# Reshaping a minibinder against HypA

The target is the hydrogenase maturation factor HypA from an Acidobacteriota bacterium.

Target sequence: MEPWIQEFKLHELSIVSSVLDQLDELKKQHEGAVFSKVGLRVGELAGVDVDCLRFGFEAVVKDTHWERLALEIEQVPRRQRCPACSEEFRAENWATTCPKCGETETVVVAGQELEIAYVEVEE

Starting binder: QPLLREERDPDGRRRYLLDGEGIRPHPAYARLANEPRGDPAAMIRLYREVIEEEPSERMTRILRRRIARLEAAQ

Modelled complex:
């Protein structure tokens, strides 16, 4: 047994579980549909380790009716907007100062996503 | 009811676009974000408390398996 598997954070496993619960409900509403892939959008600021999410997903679907379900993750970069000059910029690291005017109190406009973007259906 | 917008890729497969459908964890799962790593007894106590909130059957199974591994390592 791989020692690192015992250290999977339950945070990411709880997210995987929630995604699959929501897909179970969606499948009830679309009888006969076979879901082949789920696409997630995960922001840089969502507090989620994407590698842990991928490994946790694989572990949770194994030997279940979701085993063949593929996972796709779009990682959404952190973006800020300056309220003083309306400049929109990609915030790198922890730097949130507007590169155009120097304003230090900028607003997050992308990077907090944690959502199901789509499901792909097999015909 | 989420709105489903059908899109077909070049292979004819359908996609249902969920337009930002948020992932909705059970409220008790929030406590798992800051689990007391390094303190197995506190971890087990937390997991049992989450189970008492009646999460999904899937998550209950995950938590029970983790409890069993922690107890076996004692």
């Amino acid at each position: 047994m791989e020692p690192w598997i015992q250290e999977f954070k339950l945070h990411e496993l709880s997210i995987v579980s929630s995604v699959l619960d929501q897909l179970d409900e969606l499948k009830k509403q679309h009888e006969g549909a076979v879901f082949s892939k789920v696409g997630l959008r995960v922001g840089e600021l969502a507090g989620v380790d994407v590698d842990c999410l991928r490994f946790g997903f694989e572990a949770v679907v194994k030997d279940t009716h979701w085993e063949r379900l593929a996972l796709e993750i779009e990682q959404v970069p952190r973006r800020q907007r300056c309220p003083a000059c309306s400049e929109e910029f990609r915030a790198e690291n922890w730097a949130t100062t507007c590169p155009k005017c120097g304003e230090t109190e900028t607003v997050v406009v992308a990077g907090q996503e944690l959502e199901i973007a789509y499901v792909e259906v097999e015909e | 009811q989420p709105l489903l917008r059908e899109e077909r890729d070049p292979d004819g497969r359908r996609r249902y676009l969920l337009d930002g459908e948020g992932i909705r964890p059970h409220p008790a799962y929030a406590r798992l974000a800051n689990e007391p790593r390094g303190d197995p007894a506190a971890m087990i106590r937390l997991y049992r408390e989450v189970i008492e909130e009646e999460p999904s059957e899937r998550m209950t199974r995950i938590l029970r398996r983790r409890i069993a591994r922690l107890e076996a390592a004692q």

Every structure and binding outcome here comes from computation rather than experiment.

## The binder's N-terminus and strands

The first step is Q1D, at a binder residue that only grazes target Q29. Given this swap, the binder is predicted to bind no differently. D1 hydrogen-bonds to target H30, but a bond from a chain end may be worth little. The starting design remains the parent, the best design so far, on which each step builds.

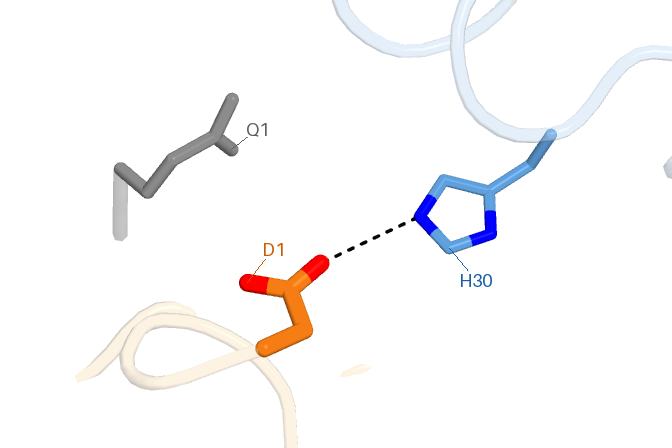
Q1D near target H30, with the old binder overlaid on the new pose: old side chain gray, new orange, target residues blue. Throughout, dashed lines are the polar contacts of just the one model drawn; the text goes by what most predictions agree on, which may be fewer bonds.

R8L, in the first strand, replaces an arginine that forms a salt bridge with target E123. It is expected to leave binding as is. L8 finds no lasting partner, so the bridge seems dispensable. The parent stays.

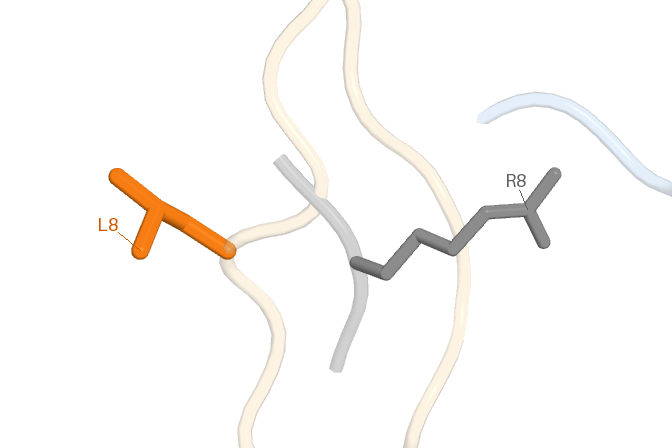
R8L, with the old binder overlaid on the new pose and no target residue close enough to draw.

Binder loop residue L18 rests on target I116 and shares a backbone hydrogen bond with A117. Once L18F is made, the predicted interaction is preserved. The ring keeps both and adds target L26, Y118 and V119, but binder Y16 slips off V119, so gains and losses may cancel. Leucine stays.

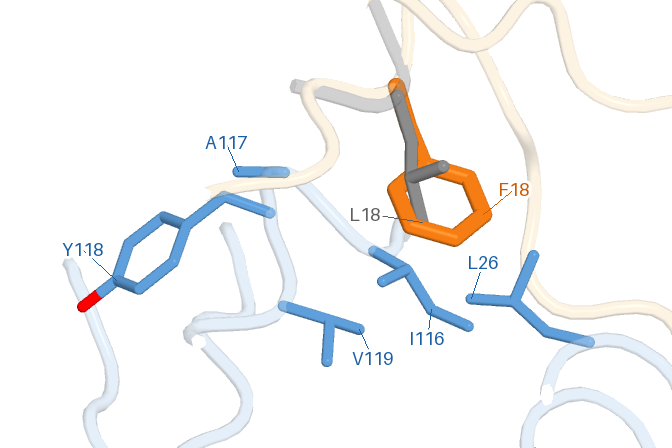
L18F among target L26, I116, A117, Y118 and V119.

## The helical face and nearby loops

The next step combines R14I and R58A. R14, in the second strand, pairs with target V121 and salt-bridges E123; R58, in the third helix, lies against target S17, L20 and V60 and bridges D21 and D24. This variant is predicted to bind far more weakly and is dropped. I14 keeps the backbone pairing and leans on E123, while A58 retains only S17. Uncovering that acidic and hydrophobic patch is a plausible cause, though neither swap is isolated.

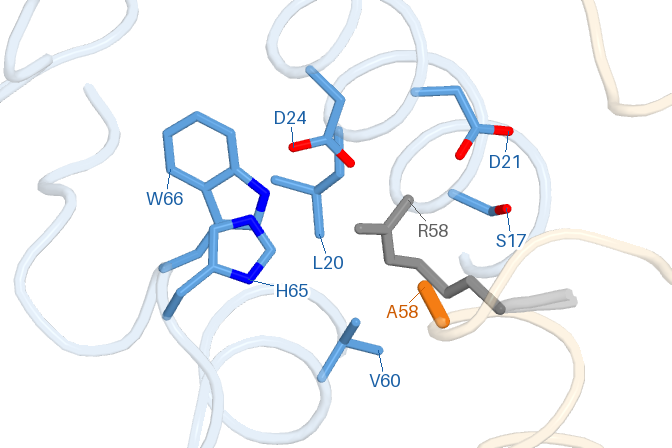
R58A beside target S17, L20, D21, D24, V60, H65 and W66.

Binder E35, in a loop, just brushes target L10. Given E35Y, the binder is predicted to bind much worse. The tyrosine merely skims target E7, and binder Y16 leaves V119; these contacts do not explain so large a drop. Glutamate stays.

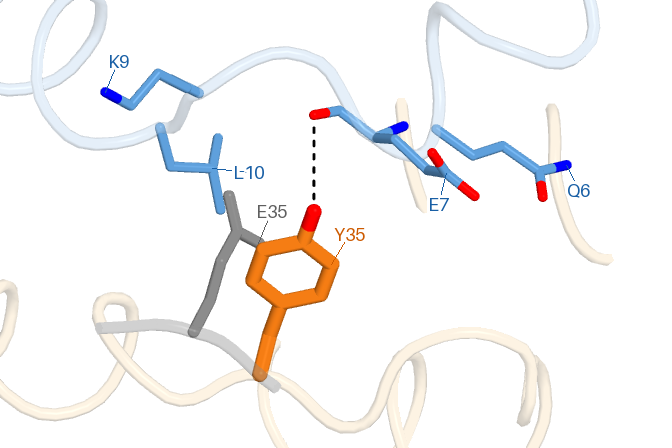
E35Y near target Q6, E7, K9 and L10.

R66A shortens a third-helix residue that hydrogen-bonds to the target's F8 backbone and lies against L10. It is expected to improve binding. A66 hardly reaches L10, but binder I62 now settles onto target L13 and V60, while R58 leaves V60. Removing the long, charged side chain may let the helix seat better on this hydrophobic surface. This becomes the parent.

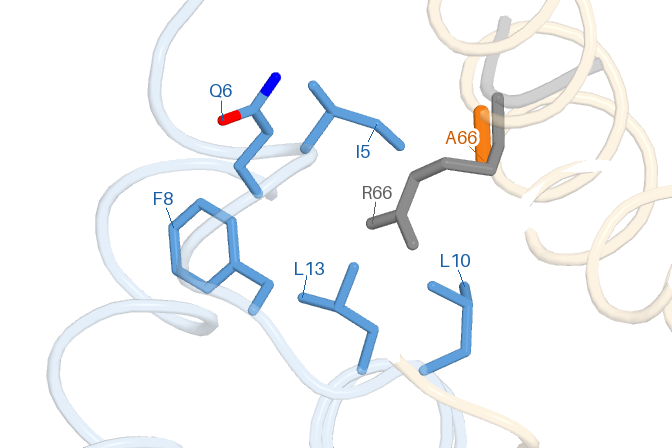
R66A facing target I5, Q6, F8, L10 and L13.

Near the end of that helix, binder A73 has no stable contact with the target. With A73L, the modelled interaction is unchanged. Leucine finds no partner either, presumably sitting outside the interface, and is not kept.

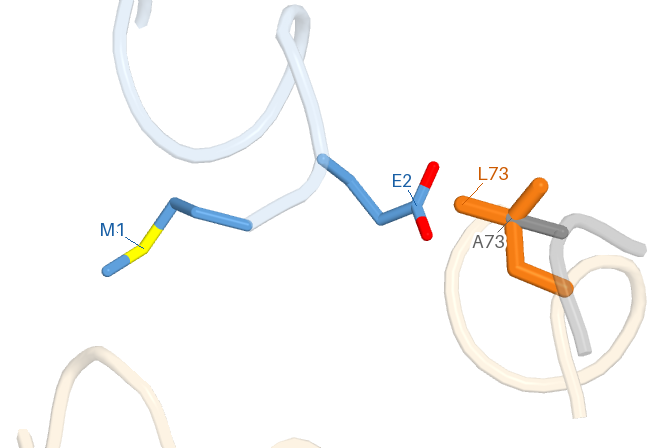
A73L near target M1 and E2.

R37E reverses the charge of a binder loop residue that hydrogen-bonds to the target's F8 backbone. The variant is predicted to be neither stronger nor weaker. E37 only grazes target K9, suggesting that the lost bond contributes little. The parent stands.

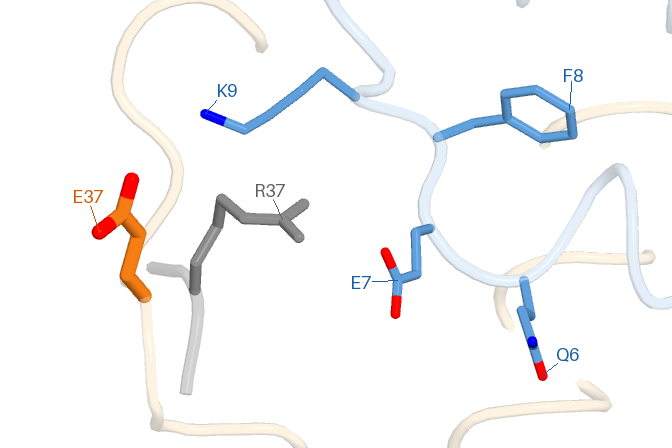
R37E beside target Q6, E7, F8 and K9.

Binder Y29, in the first helix, sits against target S14. Given Y29F, the binder is predicted to bind worse. The ring still meets S14, but binder L4 loses target L26 and H30, and R14 loosens on V121. The hydroxyl may suit this polar spot or help position the binder, so tyrosine stays.

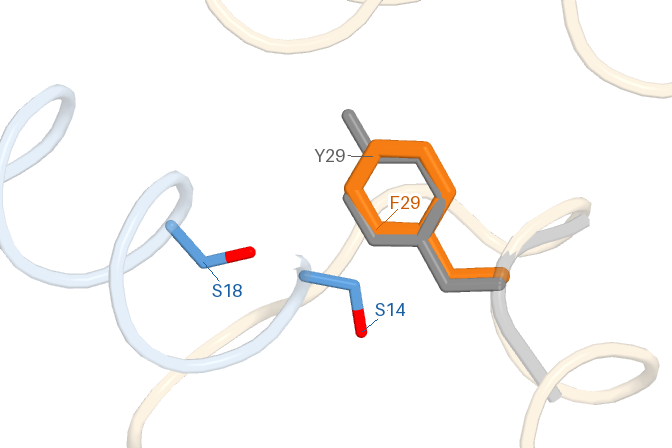
Y29F beside target S14 and S18.

R37Y and R69M come together, replacing the loop arginine bonded to target F8 and a helical one lying on target W4. The pair is expected to weaken binding greatly and is discarded. Y37 rests on target K9 and M69 keeps W4, but binder E21 and R24 lose their hydrogen bonds to target Q22. Since R37E gives up the F8 bond at no predicted cost, a wider shift seems likelier, though I cannot assign it to either swap.

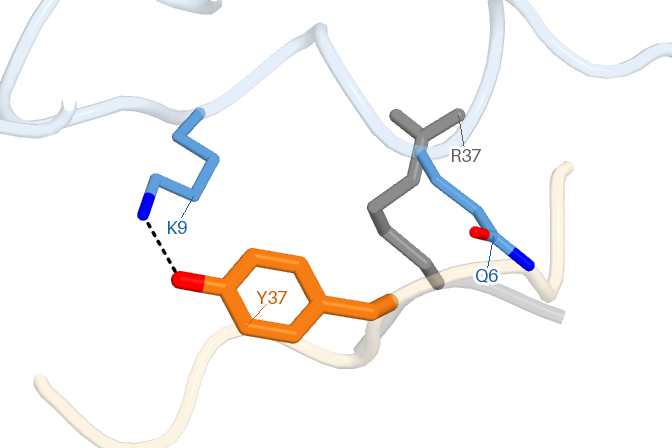
R37Y near target Q6 and K9, with the old binder overlaid on the new pose.

Next come R15H and I62L. Binder R15 covers target Y118 and E120, forming a salt bridge with the latter, and I62 contacts target L13 and V60. Once both are made, the predicted interaction is undermined. H15 touches only E120, without the bridge, and L62 only V60. Either loss could matter, and neither swap is kept.

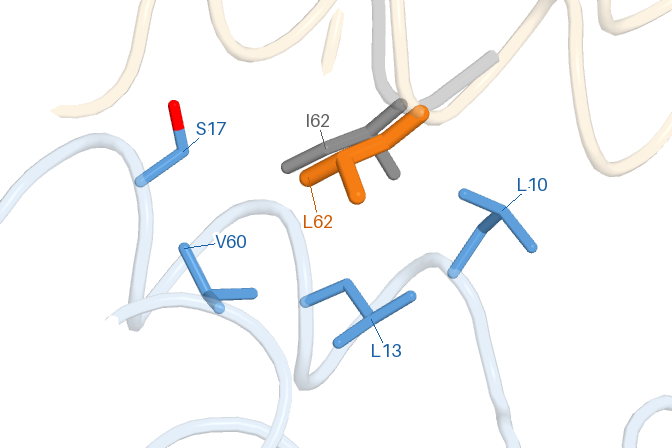
I62L among target L10, L13, S17 and V60.

## The loop beside target Q22

Binder G22 hydrogen-bonds through its backbone to target Q22. The G22P variant is predicted to bind about as well as the parent. The bond survives, so the loop apparently tolerates a rigid residue here, but glycine stays.

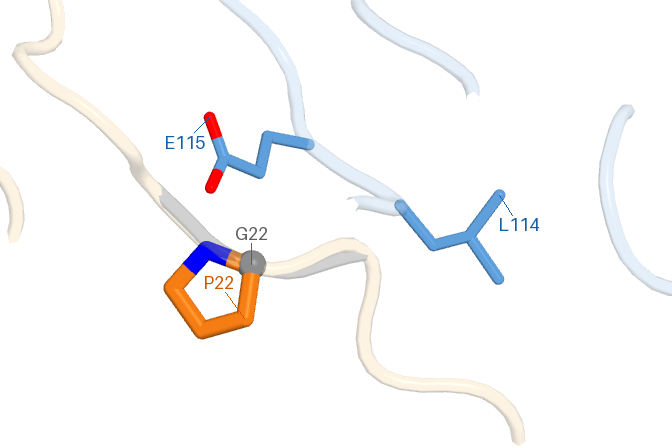
G22P near target L114 and E115.

Binder R24 also bonds to target Q22 through its backbone, and lies against it. Given R24T, the binder is predicted to bind worse. Threonine loses the bond and scarcely meets Q22; its short, branched side chain may fit this loop poorly. Arginine is retained.

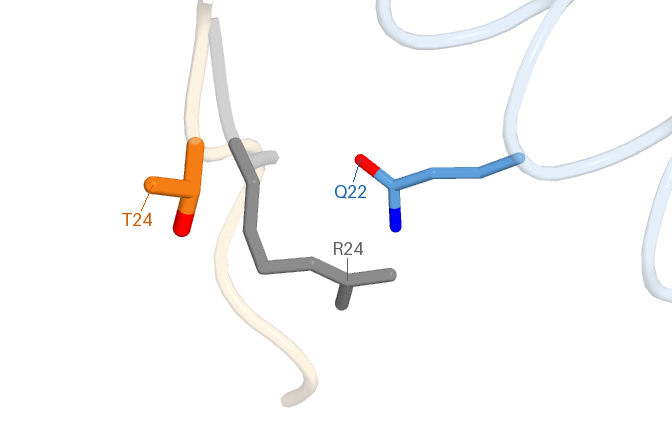
R24T beside target Q22.

E21K changes a binder residue that hydrogen-bonds to target Q22 and pairs with the I116 backbone. It is expected to weaken binding. K21 keeps the pairing but offers Q22 nothing in place of the lost bond, which may be the cost. The parent stands.

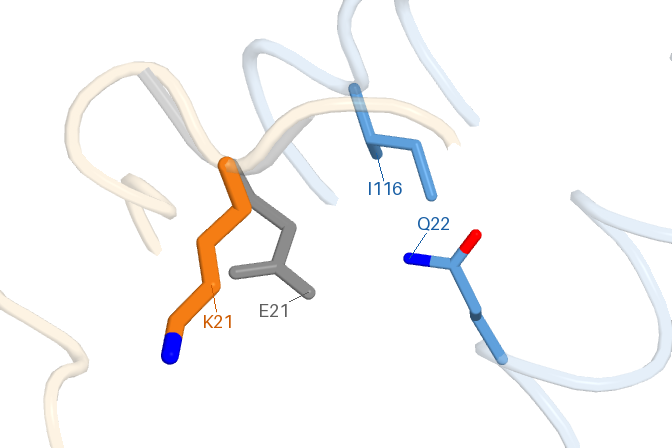
E21K beside target Q22 and I116.

## Across the strands, loop and third helix

Binder D9, in the first strand, sits close to the like-charged target E120. Once D9S is made, the modelled interaction is preserved. Serine only brushes E120, so the repulsion it removes is probably mild. Aspartate stays.

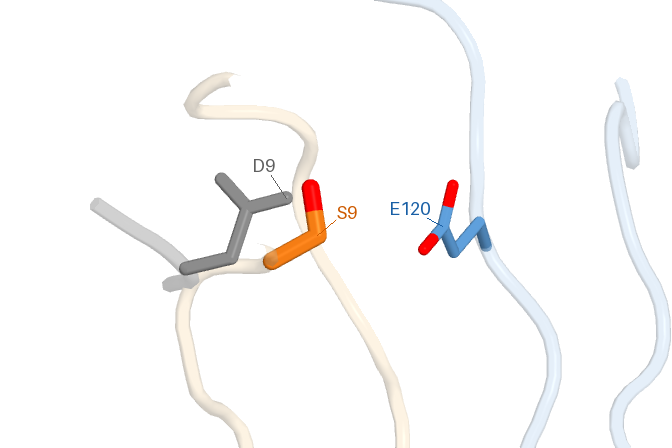
D9S near target E120.

Q1S and R65H alter the binder's terminus, which skims target Q29, and a third-helix residue with no consistent partner. The variant is predicted to be neither stronger nor weaker. S1 still skims Q29 and H65 stays free, as fits peripheral positions. Neither is carried forward.

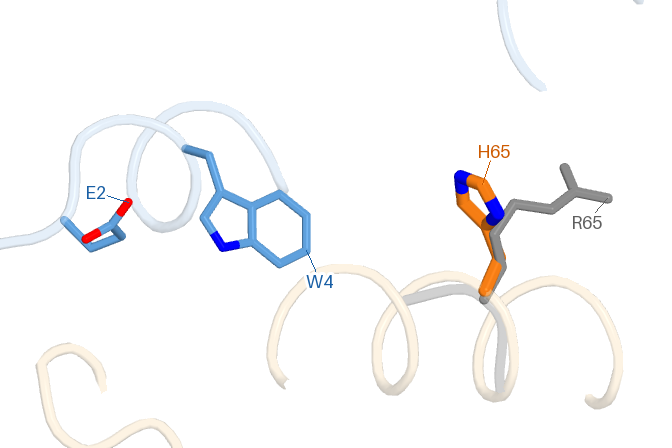
R65H near target E2 and W4.

R14L comes with G22R. Binder R14 pairs with and rests on target V121 while bridging E123, and G22 bonds to target Q22 through its backbone. Given both, the binder is predicted to bind better, and this becomes the parent. Both backbone bonds persist, L14 leans on E123, and binder Y16 regains V119. The strands may sit together more snugly, but neither swap can take the credit alone. With the R14 bridge apparently expendable, R58A looks the likelier cause of the earlier R14I/R58A loss.

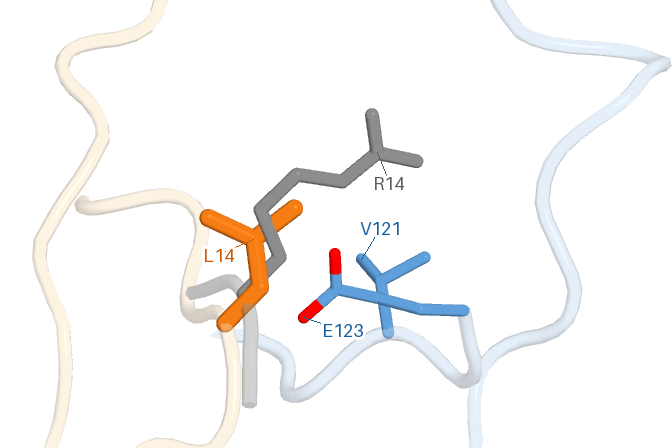
R14L beside target V121 and E123.

E21Y replaces the binder glutamate that hydrogen-bonds to target Q22 and both pairs with and rests on I116. It is expected to leave binding as is. Tyrosine keeps the I116 contacts and lies against Q22, so packing may replace the hydrogen bond in a way lysine does not manage. Glutamate stays.

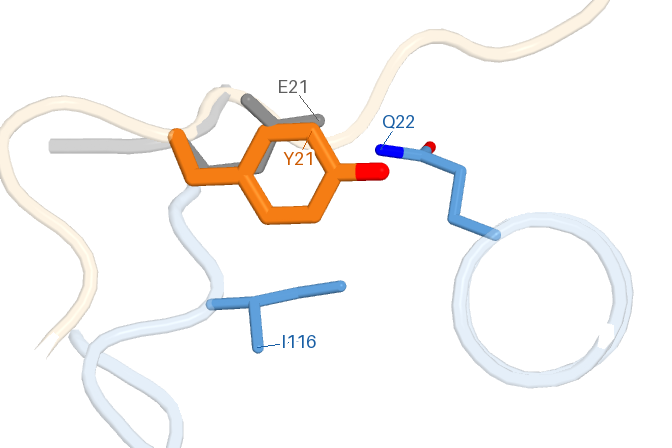
E21Y against target Q22 and I116.

D9N and M59A change the binder aspartate near target E120 and a third-helix methionine spanning target L13, S14 and S17. Once both are made, the predicted interaction is badly undermined, and the parent stands. N9 gains a hydrogen bond to E120, but A59 hardly reaches S17. Because D9S is predicted to be neutral, I suspect the gap left by methionine, though M59A is not tested alone.

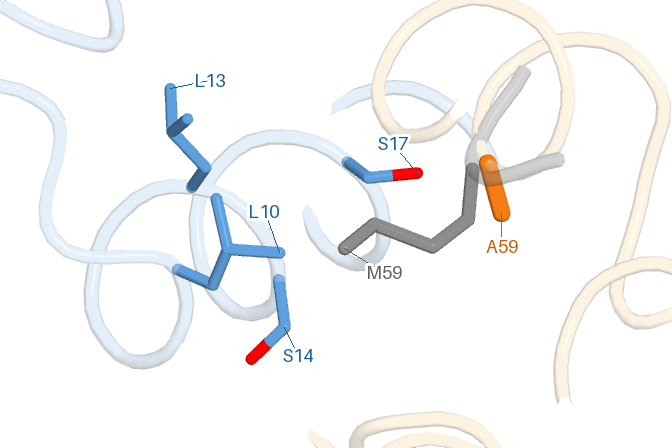
M59A facing target L10, L13, S14 and S17.

## What HypA wants from a binder

The best design carries R66A, R14L and G22R. It is predicted to bind far better than the starting design, with a confidently modelled interface.

Final binder: QPLLREERDPDGRLRYLLDGERIRPHPAYARLANEPRGDPAAMIRLYREVIEEEPSERMTRILRRAIARLEAAQ

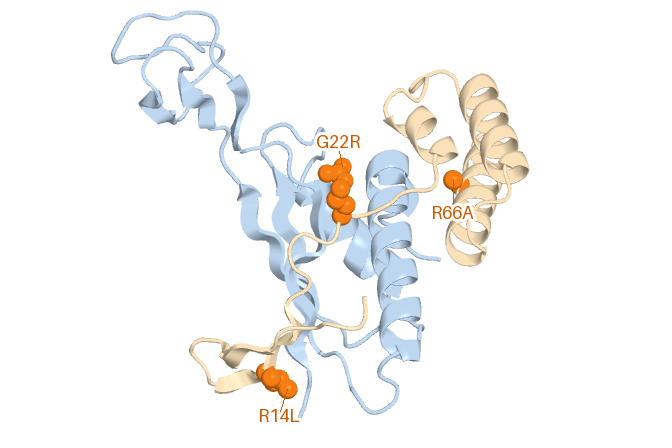
The final complex, with target pale blue, binder pale orange and side chains changed from the start as orange spheres.

The predictions favor a binder that holds two surfaces. Along the target's strand from L114 to V121, binder residues 14, 16, 18, 21 and 23 supply backbone hydrogen bonds, with hydrophobic side chains at 16, 18 and 23. Leucine suits position 14, at least alongside R22. Near target Q22, the models prefer glutamate or tyrosine to lysine at binder position 21, and arginine to threonine at 24.

On the target's helix, they favor binder Y29 with its hydroxyl and a small residue at 66. Paired swaps suggest, less firmly, keeping binder R58 against target D21 and D24, hydrophobic M59 and I62 over target L13, and R15 by the strand.

The predictions argue against trimming 58 or 59 to alanine, putting tyrosine at 35, and combining R37Y with R69M. Extra contacts or charge adjustments at binder positions 1, 8, 9, 65 and 73 bring no predicted gain in the swaps tried.